Designing a nanobody against segregation and condensation protein B

The target, from Bacillus licheniformis: MTLDIVNWKAIVEALLYAAGDEGLTKKQLLSVLEVDEAELLDIMLDVKETYEKEDRGIELVEYADTYMLSTKKEFAVYLKKLIEAPSKGLSQAALEVLAIVSYKQPITRAEVEEIRGVKSERILQSLVAKALLCEVGRADGPGRAILYGTTETFLEQFGLKTLEELPPLPENVEEDGVQEEADLFFENFNQTFEDLK

The starting nanobody: EVQLLESGGGLVQPGGSLRLSCAASGRTFNIIYMAWFRQAPGKERELVSEIKLWGSTNYADSVKGRFTISRDNSKNTLYLQMNSLKPEDTAVYYCNALAPAETYAEKYWGQGTLVTVSS

In silico complex, binder last:
Amino acid sequence: MTLDIVNWKAIVEALLYAAGDEGLTKKQLLSVLEVDEAELLDIMLDVKETYEKEDRGIELVEYADTYMLSTKKEFAVYLKKLIEAPSKGLSQAALEVLAIVSYKQPITRAEVEEIRGVKSERILQSLVAKALLCEVGRADGPGRAILYGTTETFLEQFGLKTLEELPPLPENVEEDGVQEEADLFFENFNQTFEDLK
Amino acid sequence: EVQLLESGGGLVQPGGSLRLSCAASGRTFNIIYMAWFRQAPGKERELVSEIKLWGSTNYADSVKGRFTISRDNSKNTLYLQMNSLKPEDTAVYYCNALAPAETYAEKYWGQGTLVTVSS
Repeated sequence: MTLDIVNWKAIVEALLYAAGDEGLTKKQLLSVLEVDEAELLDIMLDVKETYEKEDRGIELVEYADTYMLSTKKEFAVYLKKLIEAPSKGLSQAALEVLAIVSYKQPITRAEVEEIRGVKSERILQSLVAKALLCEVGRADGPGRAILYGTTETFLEQFGLKTLEELPPLPENVEEDGVQEEADLFFENFNQTFEDLK
Repeated sequence: EVQLLESGGGLVQPGGSLRLSCAASGRTFNIIYMAWFRQAPGKERELVSEIKLWGSTNYADSVKGRFTISRDNSKNTLYLQMNSLKPEDTAVYYCNALAPAETYAEKYWGQGTLVTVSS
């Protein structure tokens, strides 16, 4: 019964690296690692401590029931020197959600999903875990849905002094092809950050 | 650290009008949302009207058609034009602003301005 040489930290690192932006839920980790909740907690605390050391450039982030790896904020100056767009490390889906929130905030998940035409819960959780979005309140009415908005970190990463530096949307986007509306937000957002060559 | 200062309250007869102002100062670049709330004596604070950064507005049913919210971003000032005032509009009116920080939302409130509607 010797299970004493399972390198849980390396396994979790590999899993989170493979999961990318979307991370892995607690439920997924319980299933894949085949451990109970108490064991998972101990494993994840050990993983977190490993990344808290000053010689690591990444950290473990948790939001809601999801874990992911992210770069540490103190290294942002070096990350910005990369010649790629401020969107580096974000999926196209994440950029679409960011664009929608930046123009429609405060906004609920259901409203984001209505515009995109697809489920967006994991993308929103990922963006909150990366501190690009935050919960800014609760909507009125039954359920009191979470409202999302952009953060100061979003402004810094995208090189904006204010949200008003984003180009205004054309006013008559009422035709309501849900995909067309999302494409418009995304295209308008991307024109601000178009290509540095 | 946003500061909000309301003005424009006062005593007015039923059917009259008032215009409330809320001047925002400090780090106003993060404000994504502003609103007017009101609180009548013995009642809970309630939303009157709200405006998003890009101009979308919403109104409580009790004030639709009588009140108009507007925002002048160049002056960082929120307005509430109140027409056809009724005694039930009597309350302290509060300006509210919402600005996200890194991982949470910061809510800012003014000190309030009293509106009294009576004969």

The site spans the target's Ser102 to Pro106 stretch, strand residues Val136 and Thr150, and a region of helix and loop from Glu152 to Pro168. All three of the nanobody's binding loops, CDR1 to CDR3, reach it. Numbering is sequential along each chain, not by an antibody scheme, and every mutation is in the binder.

All structures and binding outcomes here are computed, and none has been measured. Each mutant is made from the incumbent, the best design so far, and only improvements are carried forward.

Do Lys52Asn and Glu102Asn together make a better or a worse binder? A worse one, by prediction. In the incumbent, Lys52 of CDR2 hydrogen-bonds to the backbone of target Lys104 and Pro106, while Glu102 of CDR3 forms a salt bridge with target Lys73. The mutant cannot be placed reliably, and neither mutation can be blamed alone.

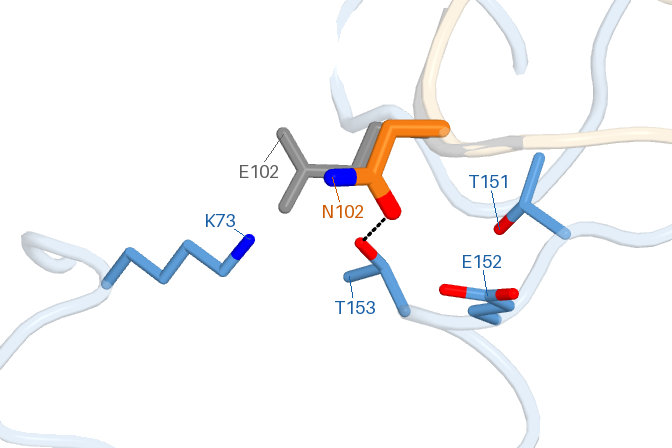
Glu102Asn with target Lys73 and Glu152, showing the old side chain in gray, the new in orange and target residues in blue. Throughout, dashed lines are the polar contacts of just the one model drawn; the text goes by what most predictions agree on, which may be fewer bonds.

Would one expect the Trp54Phe and Pro100Thr mutant to bind less well than the incumbent? No, better binding is expected, and both mutations are kept. In CDR2, Phe54 still rests against target Tyr103 and Leu166, giving up tryptophan's contact with Pro168 and its hydrogen bond to the Ser102 backbone. In CDR3, Thr100 retains contact with target Thr150, adds a hydrogen bond to its backbone and reaches Cys134. Threonine can donate hydrogen bonds where proline cannot, which may help, but the credit belongs to the pair.

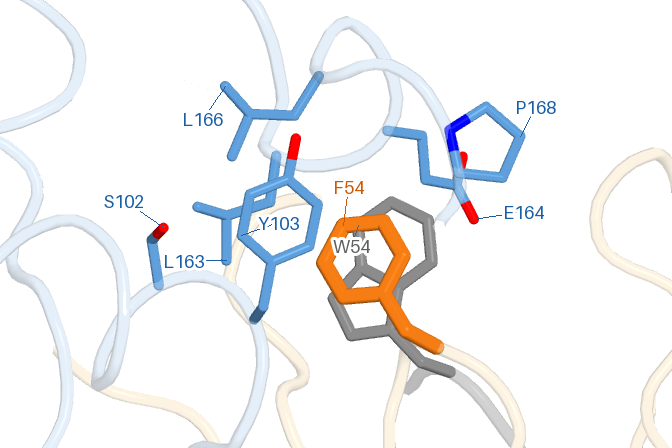
Trp54Phe with target Ser102, Tyr103, Leu166 and Pro168.

Does Lys52Asn alone outperform the incumbent? No, it is predicted to underperform. Asparagine finds backbone hydrogen bonds at target Tyr103 and Gln105, but loses lysine's original bonds and its packing against Gln105 and Pro106. Elsewhere, binder Phe29 leaves target Leu155 and binder Thr100 leaves target Cys134. Lysine's long carbon chain may matter alongside its polar tip.

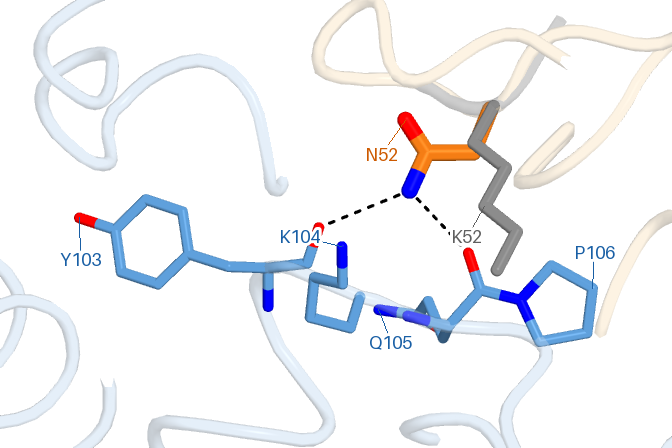
Lys52Asn with target Tyr103 through Pro106.

Does Phe54Ser make a better or a worse binder? A far worse one, as modelled. Serine removes the ring that lies against target Tyr103 and Leu166, and no dependable binding arrangement emerges. A small polar group probably cannot cover this hydrophobic patch.

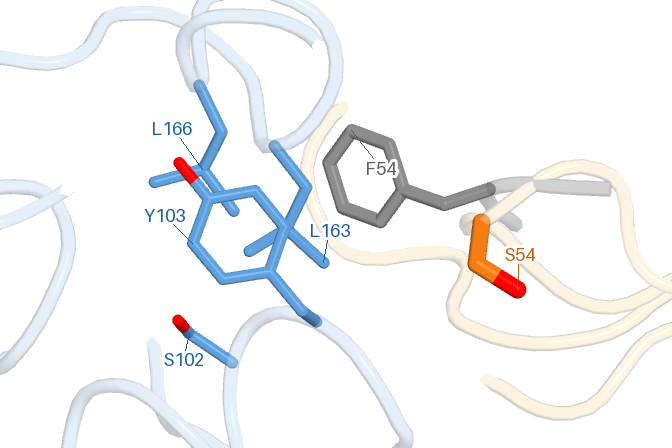
Phe54Ser with target Tyr103, Leu163 and Leu166.

Would one expect Leu98Gln to weaken binding? Yes, weaker binding is expected. Leu98 of CDR3 touches target Pro106 and Val136. Glutamine stays against Val136 and hydrogen-bonds to its backbone, but loses Pro106. The new bond apparently does not repay the lost nonpolar contact.

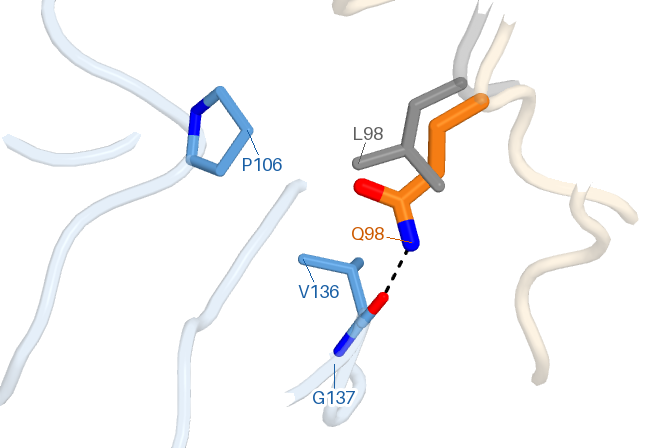
Leu98Gln with target Pro106, Val136 and Gly137.

Does the Ile32Val and Phe54Tyr mutant outperform the incumbent? No, its predicted binding is far worse. Ile32 of CDR1 sits against target Gln105 and Val136, and valine shortens it by a carbon. Tyrosine adds a hydroxyl to the ring beside target Tyr103 and Leu166. Both changes look conservative, yet the mutant has no reliable placement, and their effects cannot be separated.

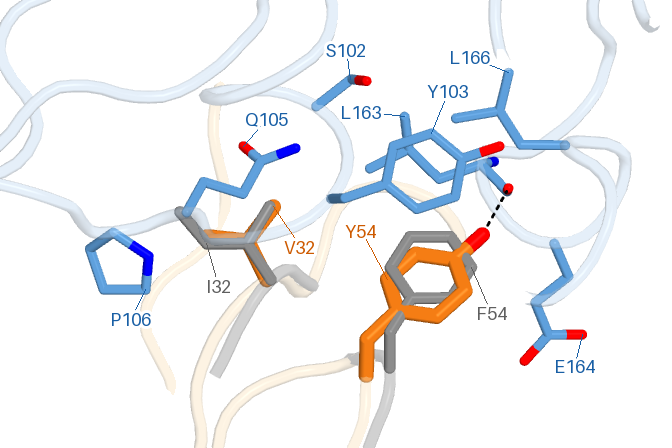
Ile32Val and Phe54Tyr with target Tyr103, Gln105 and Leu166.

Do Lys52Glu and Ala101Tyr make a better or a worse binder? Far worse, the prediction says. Glutamate cannot donate the hydrogen bonds that lysine gives the target backbone, and tyrosine adds bulk where Ala101 of CDR3 only grazes target Thr151 and Glu152. Either could hurt, but the modelled complex is too uncertain to tell.

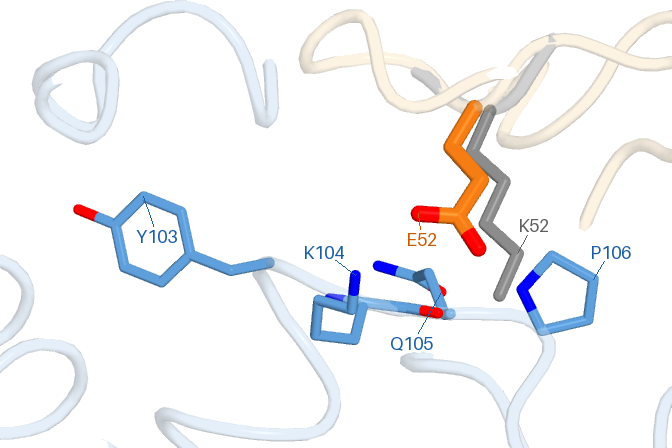
Lys52Glu with target Lys104, Gln105 and Pro106.

Would one expect Leu53Gln with Phe54Leu to bind less well? Yes, weaker binding is anticipated. Binder position 53 keeps target Leu163 but loses Glu164, while position 54 keeps target Tyr103 but loses Leu166. Together, the mutations seem to thin CDR2's packing.

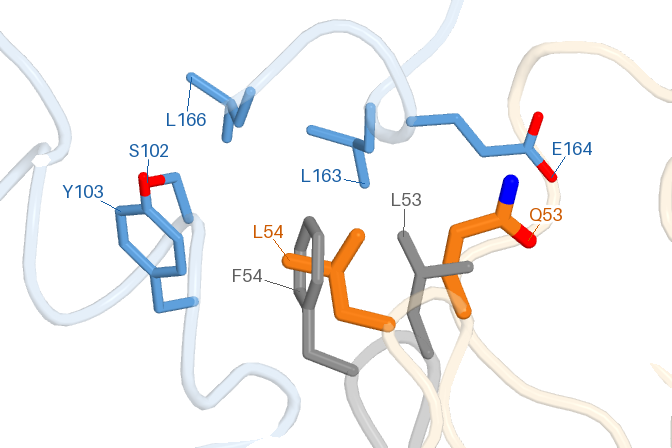
Leu53Gln and Phe54Leu with target Tyr103, Leu163, Glu164 and Leu166.

Does Tyr33Leu outperform the incumbent? Yes, it is predicted to, and it becomes the new incumbent. Both side chains at this CDR1 position lie against target Pro106, so the contacts do not explain the gain. Leucine may simply fit the proline ring more comfortably.

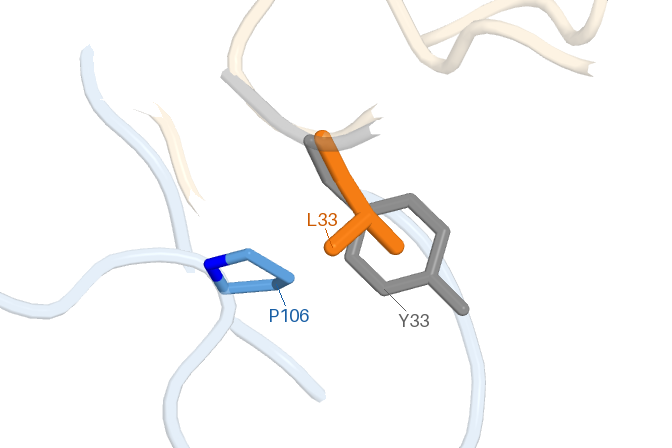
Tyr33Leu with target Pro106.

Does Leu33Ala make a better or a worse binder? A worse one, as computed. Alanine still touches target Pro106, but offers less nonpolar surface. With leucine ahead of both tyrosine and alanine, the position seems to prefer a medium-sized hydrophobic side chain.

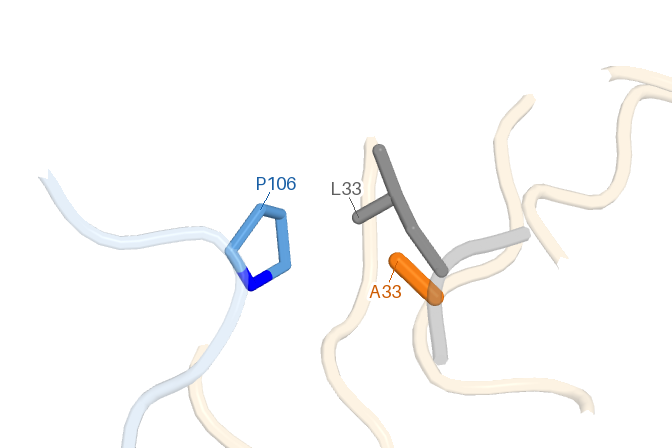
Leu33Ala with target Pro106.

Would one expect Thr100Arg with Glu102Asn to bind less well? Yes, much weaker binding is expected. Arginine loses threonine's hydrogen bond to the target Thr150 backbone and merely brushes the surface, while binder position 102 grazes target Thr151 and Glu152 before and after. Binder Ser56 gains a hydrogen bond to target Lys104, but binder Asn30, Ile32 and Asn73 lose interactions with target Glu152, Val136 and Glu164, respectively. The pair appears to disturb the interface well beyond CDR3.

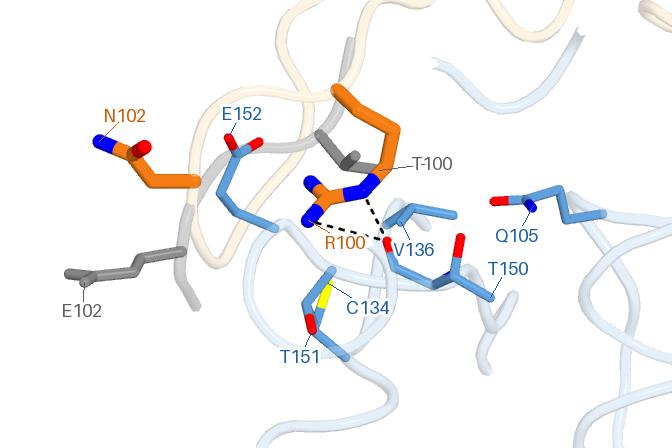
Thr100Arg and Glu102Asn with target Gln105, Thr150, Thr151 and Glu152.

Does the Ile32Leu and Lys52Asn mutant outperform the incumbent? No, it falls far behind in predicted binding. Binder Ile32 and Lys52 both press on target Gln105 and Pro106, with Ile32 also reaching Val136. Leucine's different branching may compound the loss of lysine, though there is no trustworthy mutant structure to show how.

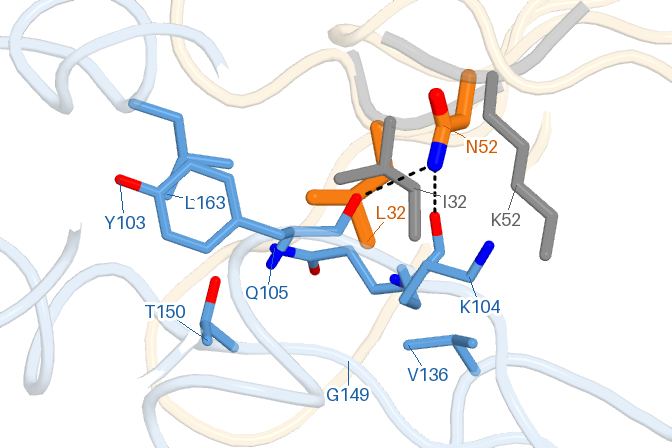
Ile32Leu and Lys52Asn with target Lys104, Gln105 and Val136.

Does Phe54Ser make a better or a worse binder now that Leu33 is in place? A worse one, by prediction. Here the phenylalanine ring leans on target Tyr103, which serine scarcely reaches. Lost hydrophobic packing is again the likely cost.

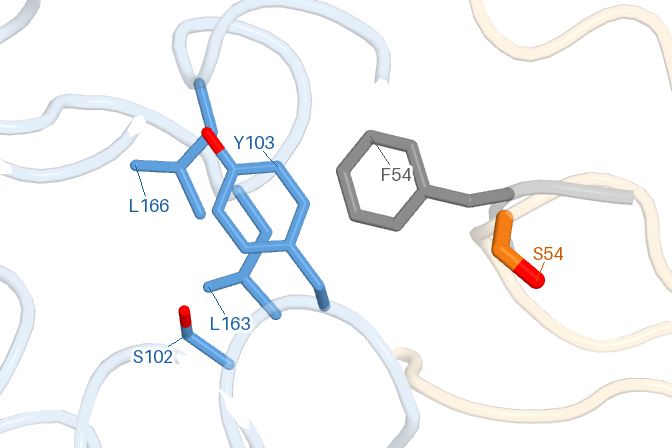
Phe54Ser with target Ser102, Tyr103 and Leu166.

Would one expect Lys52Asn alone to weaken this incumbent? Yes, weaker binding is anticipated. Asparagine again bonds to the backbone of target Tyr103 and Gln105 without replacing lysine's packing, and binder Ile32 loses target Pro106. Hydrogen bonds alone seem insufficient here.

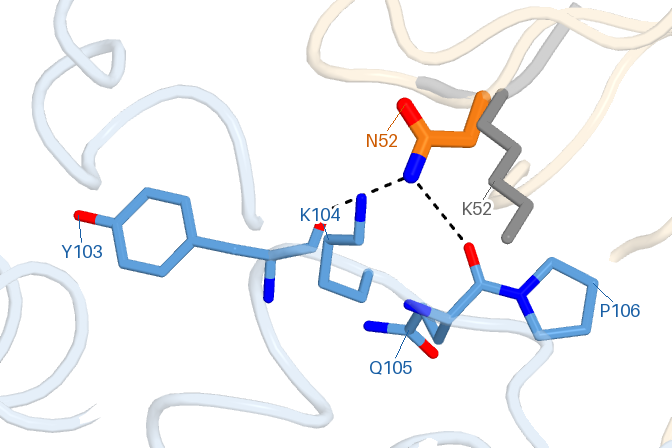
Lys52Asn with target Tyr103, Gln105 and Pro106.

Does Asn30Asp outperform the incumbent? No, it is computed to underperform. Asn30 of CDR1 hydrogen-bonds to target Glu152, whereas aspartate holds no lasting contact. Swapping an amide donor for a negative charge probably both breaks the bond and repels the glutamate.

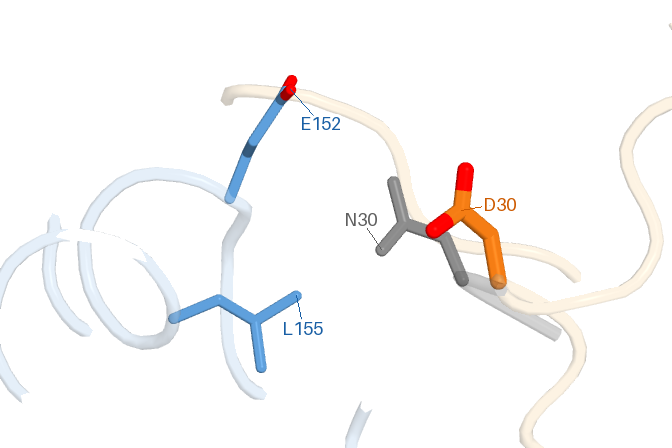
Asn30Asp with target Glu152 and Leu155.

Does Glu102Ile make a better or a worse binder? A far worse one, as modelled. Binder Glu102 only skims target Thr151 and Glu152, and the mutant cannot be positioned with confidence. Such light contacts do not explain so large a drop.

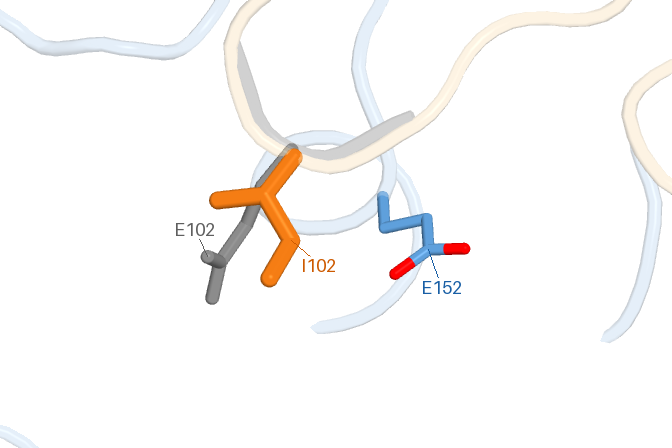
Glu102Ile, laid onto the earlier design's pose, with target Glu152.

Would one expect Ala99Lys to bind less well? No, better binding is expected, and the mutation is kept. Neither side chain at this CDR3 position makes steady contact with the target. Elsewhere, binder Asn30 trades its bond to target Glu152 for packing on Leu163, a hydrogen bond to that residue's backbone, and another from its own backbone to target Glu164. Binder framework residue Asn73 lets go of Glu164. The benefit is presumably indirect, perhaps a shift in how the loops sit.

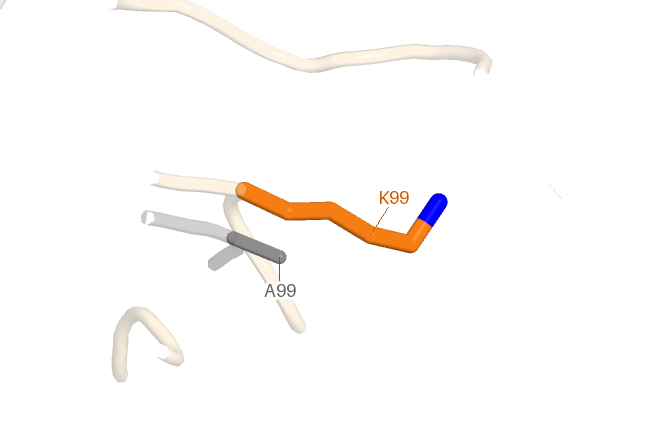
Ala99Lys, with no target residue close enough to be drawn.

The best design carries Tyr33Leu, Trp54Phe, Ala99Lys and Pro100Thr. It is predicted to bind far better than the start, with moderate confidence in its modelled interface.

Its sequence is: EVQLLESGGGLVQPGGSLRLSCAASGRTFNIILMAWFRQAPGKERELVSEIKLFGSTNYADSVKGRFTISRDNSKNTLYLQMNSLKPEDTAVYYCNALKTAETYAEKYWGQGTLVTVSS

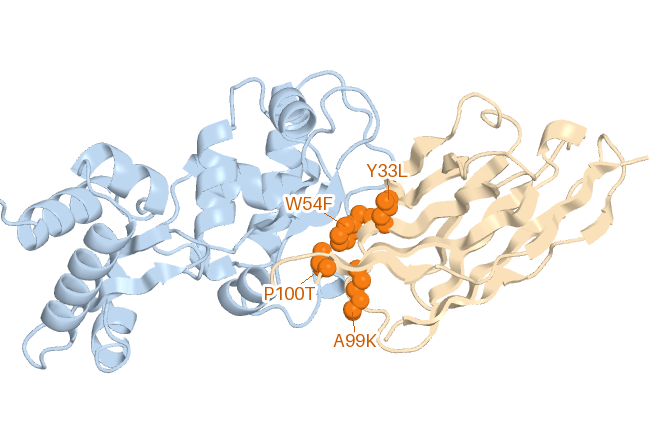
The whole final complex, with the target pale blue, the binder pale orange and side chains that differ from the start as orange spheres.

The predictions favor a binder that surrounds the target's Gln105 and Pro106 loop. Binder Lys52 supplies both packing and hydrogen bonds to the target backbone, while Ile32, Leu33 and Leu98 gather medium-sized hydrophobic side chains around the proline. Nearby, binder Phe54 covers target Tyr103 and Leu166, and binder Leu53 and a neutral Asn30 engage target Leu163 and Glu164. In CDR3, Lys99 is favored without a steady contact of its own, while threonine at 100 is supported only as part of a pair.

The predictions argue against asparagine at binder position 52, serine at 54, alanine at 33, glutamine at 98, aspartate at 30 and isoleucine at 102. Around target Pro106 especially, they favor keeping close nonpolar packing over trading it for a new hydrogen bond.